The target is an antitoxin SocA-like Panacea domain-containing protein.

Target sequence: MKLSREREKLLNAIIFFCNNTKHCYKLKLMKLLYYLDFWHFKETGRSVTGLTYRAWDKGTVPTKVYWEIDPPNNPDDLKEFLYVEEEVYDEITGKKKFNIKAKKDFNEKIFTKREIEILKRIVEVFYDARGDLMKDATHLRNAPWDKTIKEKGKNAEIDYLLALDDESNSLTPDIVKDKILFDKQNREVLDSL

Starting minibinder: SEAFEAQKDKVMLAIKLSLQDLVEDGIPLDALKKVMAENIKLVAEIFGFSLEDFAEVAEELNNFEGSDDGFIDEAVKGVSAAVSEAYKKNRAAQ

This is the structural model for those sequences.
């Protein structure tokens, strides 16, 4: 099975989070992925996983992974890395949550040093956090979710550039827009080699 | 002017970040040199300068020997200097 670089990083990041945090249910995992991509983007102008995030009531949601985690929808590559347990937690409503378990060892070698540092920082900060409490943190005033709701409305795509609204001496939206221009040219050059 | 210097610094930082991604992705030095040669053309276009103004730095970078991070440092420093010199040259000609 051949995986893209971003997909392989995604599946291994999920393994890392499952093995190094408590309460790694579906909704907590969505928020852990958000912090991975947006904290990395804030430092570098690049996401780790390439996921698209939307401003849902549940928080900043990488919608592709959100649907893939539901067991009927598990793609073959995800099943190779992960096992998803369905738990009924409210017998009256039949509401369920999905506990995510690793099937493979974490492959550290595919990540940069910075990506590893960010992964470790996330698990240190959120080790014992529950997903509902993490929702409050992602909905803070002027966070990317809040700005997206106010500017574009519910369910809109969250622009990664909103990670840069905190004051920074080195990275502003204008600089990252220029970086994207050079990224596009550089990809074209490399493809022609 | 302050506006020119700010735009130059912004463009050079954008190039640095883009090249750092390539080094982290394992792109070899020979490919980095080819990428940077094309980056120089885009820099010249952005600022409206002749490619001739960058000929010396382009040759220097093509002949670079050292680490990937050293290449990025030399590329950013050298192209930034060439942009500044081209700006002074064009202003003097007006």
């Amino acid at each position: 099975m051949k995986l893209s670089r971003e997909r392989e990083k995604l599946l291994n990041a999920i393994i890392f989070f499952c093995n190094n945090t408590k309460h790694c249910y579906k909704l907590k995992l969505m928020k852990l992925l958000y912090y991975l991509d947006f904290w990395h983007f804030k430092e570098t102008g690049r996401s780790v996983t390439g996921l698209t995030y939307r401003a849902w009531d549940k928080g900043t949601v990488p919608t592709k992974v959100y649907w893939e985690i539901d067991p009927p929808n598990n793609p073959d590559d995800l099943k190779e890395f992960l096992y998803v347990e369905e738990e009924v937690y409210d017998e009256i409503t039949g509401k369920k949550k999905f506990n995510i378990k690793a099937k493979k060892d974490f492959n550290e070698k595919i990540f940069t040093k910075r990506e590893i540092e960010i992964l470790k920082r996330i698990v240190e900060v959120f080790y014992d956090a529950r997903g509902d409490l993490m929702k409050d943190a992602t909905h803070l005033r002027n966070a990317p979710w809040d700005k997206t709701i106010k500017e574009k409305g519910k369910n809109a795509e969250i622009d990664y550039l909103l990670a840069l609204d905190d004051e920074s001496n080195s990275l502003t939206p204008d600089i990252v827009k220029d970086k994207i221009l050079f990224d596009k040219q550089n990809r074209e050059v490399l493809d022609s080699l | 002017s302050e506006a020119f210097e700010a735009q130059k610094d912004k463009v050079m930082l954008a190039i640095k970040l883009s090249l750092q991604d390539l080094v982290e992705d394992g792109i070899p030095l020979d490919a980095l040199k080819k990428v940077m040669a094309e980056n120089i053309k885009l820099v010249a276009e952005i600022f409206g300068f002749s490619l001739e103004d960058f000929a010396e730095v382009a040759e220097e970078l093509n002949n670079f020997e050292g680490s990937d991070d050293g290449f990025i440092d030399e590329a950013v420093k050298g192209v930034s200097a060439a942009v500044s010199e081209a700006y002074k040259k064009n202003r003097a000609a007006q």

Every structure and every effect on binding described here is computed, not measured.

Q: Binder Asp21, in helix 1, lies against target Arg46 and forms a salt bridge with Lys179, but is also near the target's like-charged Asp183. What does Asp21→Phe do?

A: Predicted binding is far weaker than for the starting design, which remains the current lead. The variant cannot be placed reliably on the target. The acid's attraction to its basic neighbours probably outweighs any repulsion.

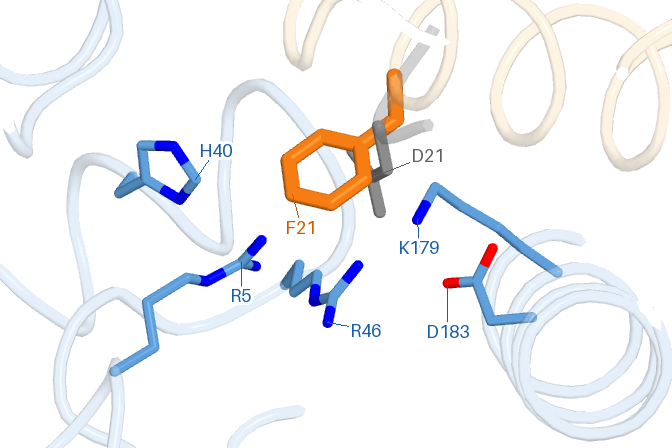
Asp21→Phe near target Arg46, Lys179 and Asp183, with the old side chain gray, the new one orange and target residues blue. In every panel, a dashed line is a polar contact in that particular model; the description keeps to bonds found in a majority of the models.

Q: Binder Leu17 touches target Lys179, while Glu38, in binder helix 2, meets target Val189 and has a backbone hydrogen bond with Gln185. How do Leu17→Trp and Glu38→Leu fare together?

A: The pair is computed to be unfavorable. Leu38 preserves its position's contacts, and Trp17 reaches target Ile175 and Val176 as well as Lys179. However, the binder shifts, and its Asp25 loses a salt bridge with target Arg5. The bulky ring may cause the shift, though neither replacement is tested alone.

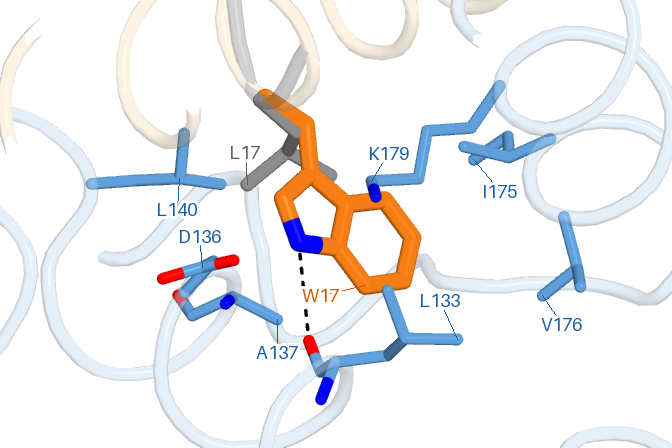
Leu17→Trp near target Ile175, Val176 and Lys179, with the old binder overlaid on the new pose.

Q: Binder Ala14 sits against target Asp178 and Lys179, and binder Leu42 against target Leu181, Phe182 and Gln185. What follows from Ala14→Asn with Leu42→Ile?

A: By the model, this variant is much less likely to bind, and no dependable bound arrangement emerges. Asparagine may crowd a tight spot, or isoleucine's branching near the backbone may suit helix 2 poorly; the effects cannot be separated.

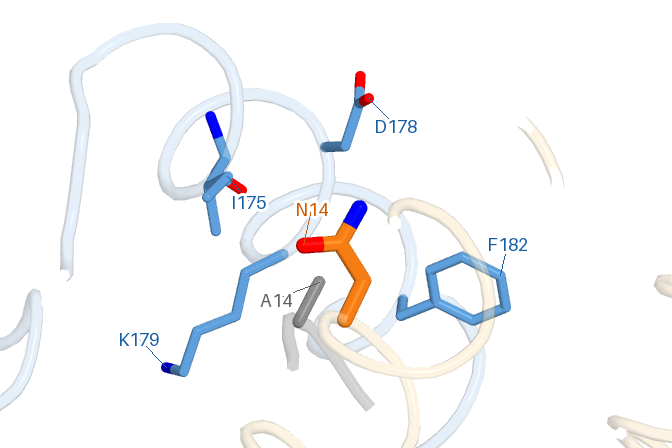
Ala14→Asn beside target Ile175, Asp178, Lys179 and Phe182.

Q: One helical turn apart, binder Leu13 and Leu17 touch target Ile175 and Lys179, respectively. What about Leu13→Trp with Leu17→Glu?

A: The combination is predicted to be very damaging. Trp13 spreads over target Leu171, Ile175 and Lys179, while Glu17 touches Lys179 without forming a salt bridge. Position 17 may be giving up nonpolar surface for no charge pairing in return, although the tryptophan could also be responsible.

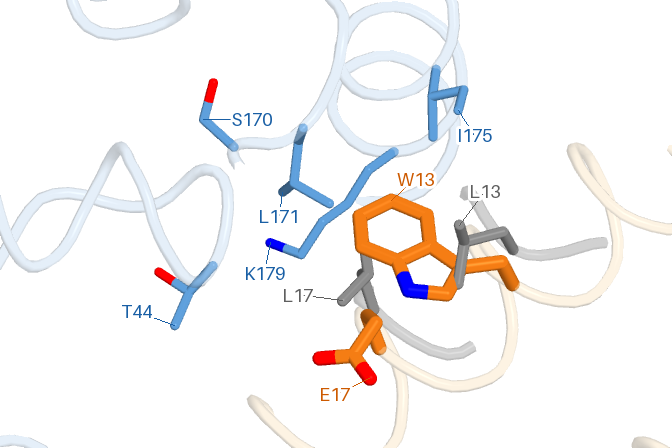
Leu13→Trp and Leu17→Glu with target Leu171, Ile175 and Lys179.

Q: Suppose the only replacement is Leu17→Ile, exchanging the leucine against target Lys179 for its isomer. Does that matter?

A: Predicted binding is weaker. Ile17 still meets Lys179, but the salt bridge between binder Asp25 and target Arg5 disappears. Side-chain shape here may influence how helix 1 settles farther along.

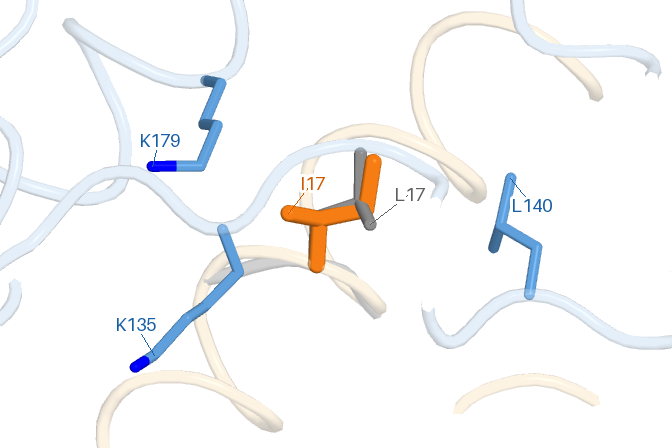
Leu17→Ile near target Lys135, Leu140 and Lys179, with the old binder overlaid on the new pose.

Q: Binder Ala14 adjoins target Asp178 and Lys179, and Ile46, in binder helix 2, rests on target Phe182. What happens with Ala14→Leu and Ile46→Ala?

A: The model makes this variant less likely to bind. Leu14 additionally reaches Phe182, but Ala46 has no lasting contact. Binder Ser18 gains Phe182 and Asp25 pairs with target Arg187, while binder Val11, Leu22 and Val35 lose target Phe182, Asn186 and Val189, respectively. The gains apparently fail to repay the lost packing.

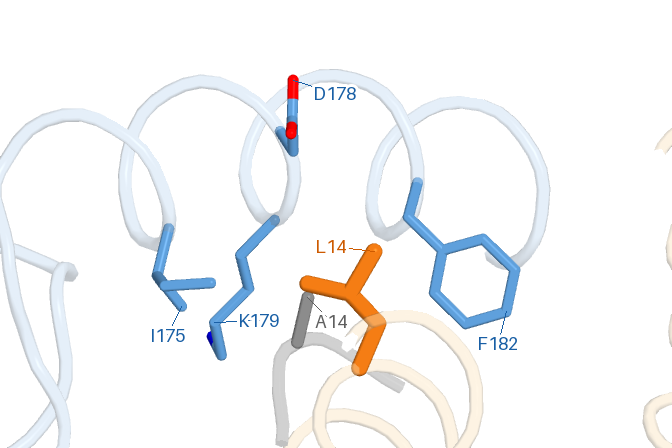
Ala14→Leu among target Ile175, Asp178, Lys179 and Phe182.

Q: From helix 1, binder Ser18 hydrogen-bonds to target Asp183 and Asn186. How does another polar side chain do, with Ser18→Gln?

A: It is computed to be highly unfavorable, leaving the binder's placement uncertain. Glutamine can make hydrogen bonds too, but is probably too long for the space serine occupies.

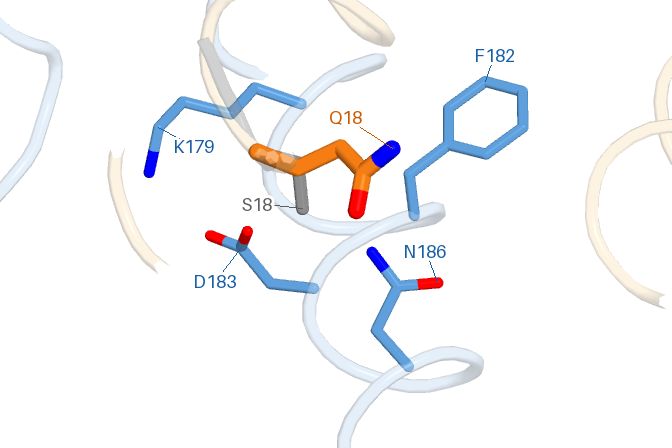
Ser18→Gln near target Asp183 and Asn186, with the variant overlaid on the earlier design's pose.

Q: Binder Leu13 makes a nonpolar contact with target Ile175. What is the effect of Leu13→Ile?

A: It is predicted to be tolerated, with essentially no change, so the starting design stays the current lead. Ile13 also touches Ile175, suggesting that either isomer supplies adequate surface here.

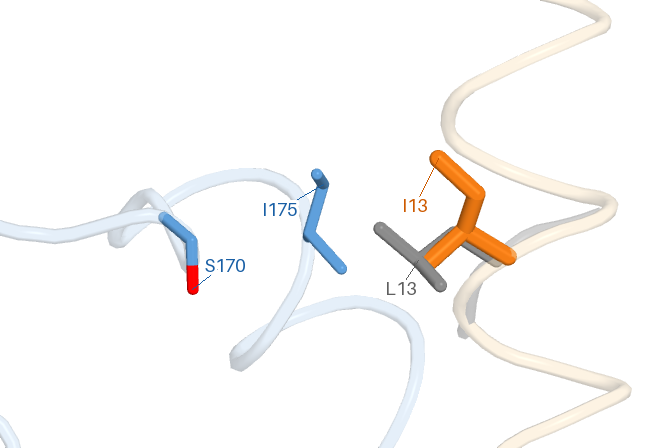
Leu13→Ile beside target Ser170 and Ile175.

Q: Binder Ile15 leans on target Phe182, whereas Glu74, in binder helix 4, has no persistent target contact. What comes of Ile15→Val with Glu74→Ala?

A: Predicted binding is stronger, and both replacements enter the current lead. Val15 keeps the Phe182 contact, Ala74 stays off the interface, and binder Glu38 now nestles against target Gln185. The smaller valine might let the helices seat better, or alanine might stabilize helix 4, but neither can be credited alone.

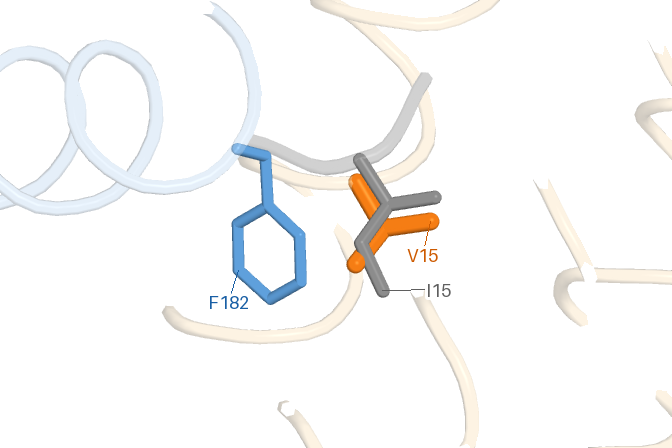
Ile15→Val next to target Phe182.

Q: In the current lead, binder Ala14 touches target Asp178, Lys179 and Phe182. Where does Ala14→Arg take the design?

A: It becomes far less likely to bind, by the model, which finds no convincing complex. Arginine could in principle pair with Asp178, but probably lacks room. Every larger residue tried here accompanies a setback, though only this one is tested alone.

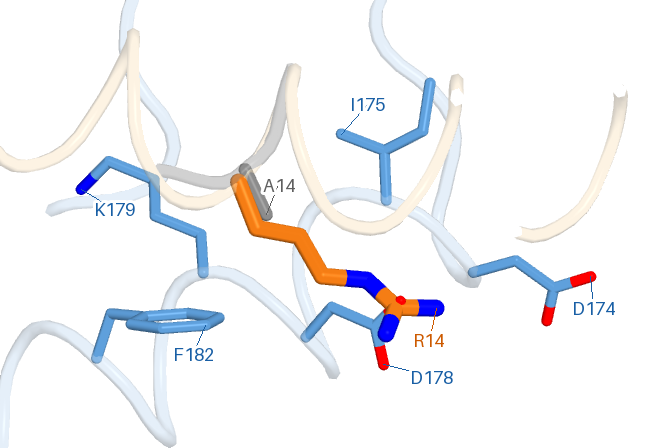
Ala14→Arg near target Asp178, Lys179 and Phe182, with the variant overlaid on the earlier design's pose.

Q: Binder Leu13 still lies against target Ile175. What does Leu13→Met bring?

A: The replacement is predicted to be advantageous, and Met13 joins Val15 and Ala74 in the current lead. Its partner is still Ile175, so the contacts alone do not explain the gain. A flexible, unbranched chain may fit that surface better than leucine or isoleucine.

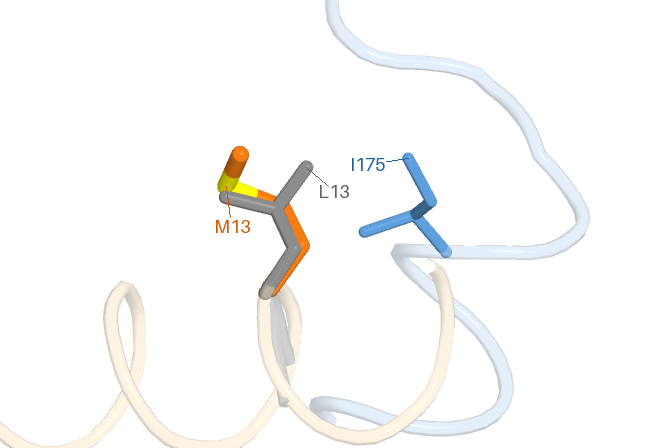
Leu13→Met next to target Ile175.

Q: Binder Asp21 now forms salt bridges with target Arg46 and Lys179, and binder Ile46 touches target Phe182. How does Asp21→Trp with Ile46→Leu compare?

A: Predicted binding is much weaker than for the current lead. Trp21 lies against Arg46 with the salt bridges gone, while Leu46 retains Phe182. Binder Asn39 switches its hydrogen bond from target Asn186 to Gln185. Loss of the charge is the likeliest cause, given the earlier phenylalanine result, though Leu46 may contribute.

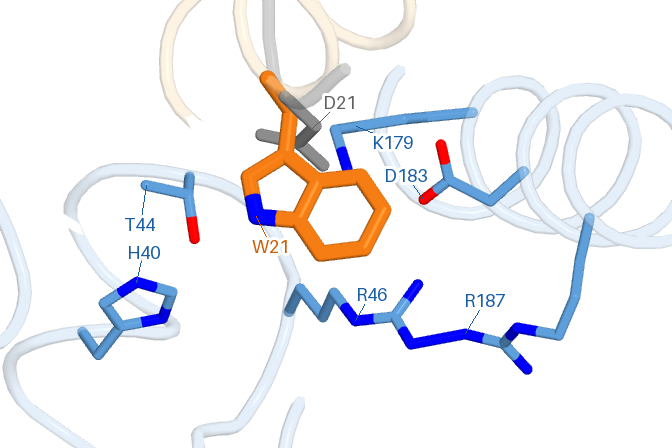
Asp21→Trp among target Arg46, Lys179, Asp183 and Arg187.

Q: Farther along helix 1, binder Glu24 forms a salt bridge with target Arg114. What is the result of Glu24→Val?

A: This is computed to be strongly unfavorable. Val24 finds no stable partner, and binder Ala14 loses touch with target Phe182. The missing charge pair probably matters, and valine's low preference for helices may add to the cost.

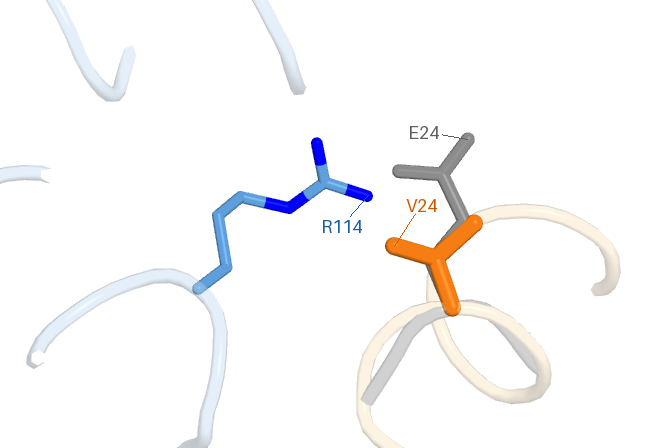
Glu24→Val near target Arg114, with the old binder overlaid on the new pose.

Q: Binder Ser18 still hydrogen-bonds to target Asp183 and Asn186. What if it turns nonpolar, with Ser18→Leu?

A: The change is predicted to be severely damaging, and no trustworthy placement results. Leucine is bulkier and its side chain cannot hydrogen-bond. Taken with the glutamine variant, this suggests a need for small size, probably along with the hydroxyl.

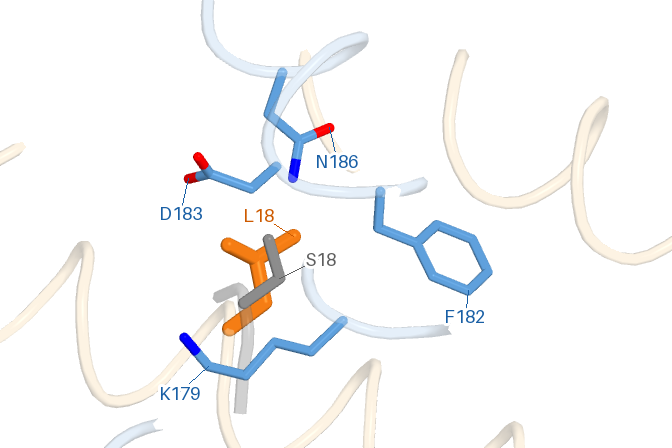
Ser18→Leu among target Lys179, Phe182, Asp183 and Asn186.

Q: Binder Val15 touches target Phe182, and binder Asp25 has a salt bridge with target Arg46. What do Val15→Tyr and Asp25→Gln do together?

A: Predicted binding is weaker, and neither is kept. Tyr15 still meets Phe182, but Gln25 only grazes target Arg5, Arg46 and Thr112. Binder Ser18 loses its hydrogen bonds and Leu22 leaves target Leu190, although binder Ala14 gains target Ile175 and binder Asn39 hydrogen-bonds to target Gln185. Either the larger ring or the lost charge could unsettle helix 1.

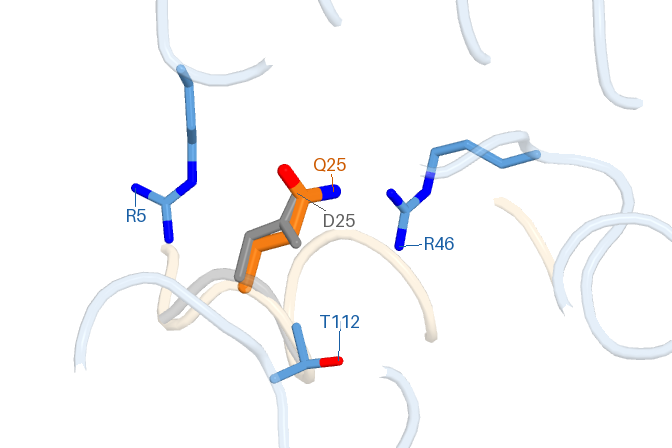
Asp25→Gln with target Arg5, Arg46 and Thr112.

The best design overall carries Leu13→Met, Ile15→Val and Glu74→Ala. Its interface is modelled with confidence, and its predicted binding is far stronger than that of the starting design.

Final sequence: SEAFEAQKDKVMMAVKLSLQDLVEDGIPLDALKKVMAENIKLVAEIFGFSLEDFAEVAEELNNFEGSDDGFIDAAVKGVSAAVSEAYKKNRAAQ

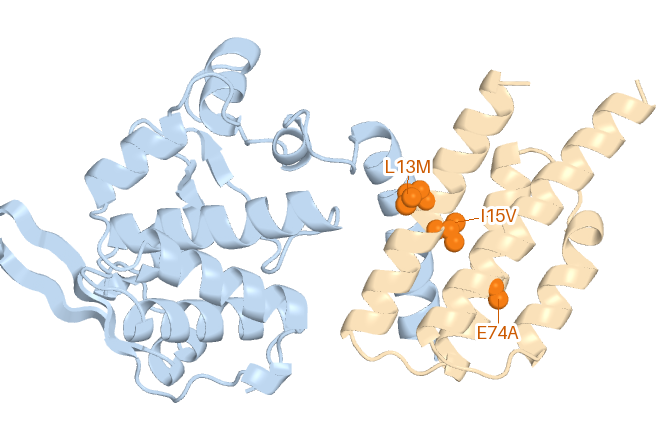
The final complex, with the target pale blue, the binder pale orange and the side chains that differ from the start as orange spheres.

The predictions favor a binder that lays two helices along the target helix running from Asp174 to Leu190. Target Phe182 is the nonpolar centre, surrounded by binder Val11, Ala14, Val15, Asn39, Leu42, Val43 and Ile46. Binder Leu22, Ile27 and Val35 cover target Leu190, though they are never varied. Among the residues tried in binder helix 1, the preferences are methionine at 13 against target Ile175, alanine at 14, and leucine at 17 against target Lys179. Valine at 15 is favored in company with alanine at 74.

The predictions also favor specific polar partners: a small serine at binder position 18 for target Asp183 and Asn186, and acids at binder positions 21, 24 and probably 25, facing target Arg46, Arg114 and Lys179. They argue against enlarging positions 14 or 18, and against trading the acids at 21 or 24 for hydrophobic side chains. On this surface, the computed gains come with modest reshaping of nonpolar contacts while those polar residues stay in place.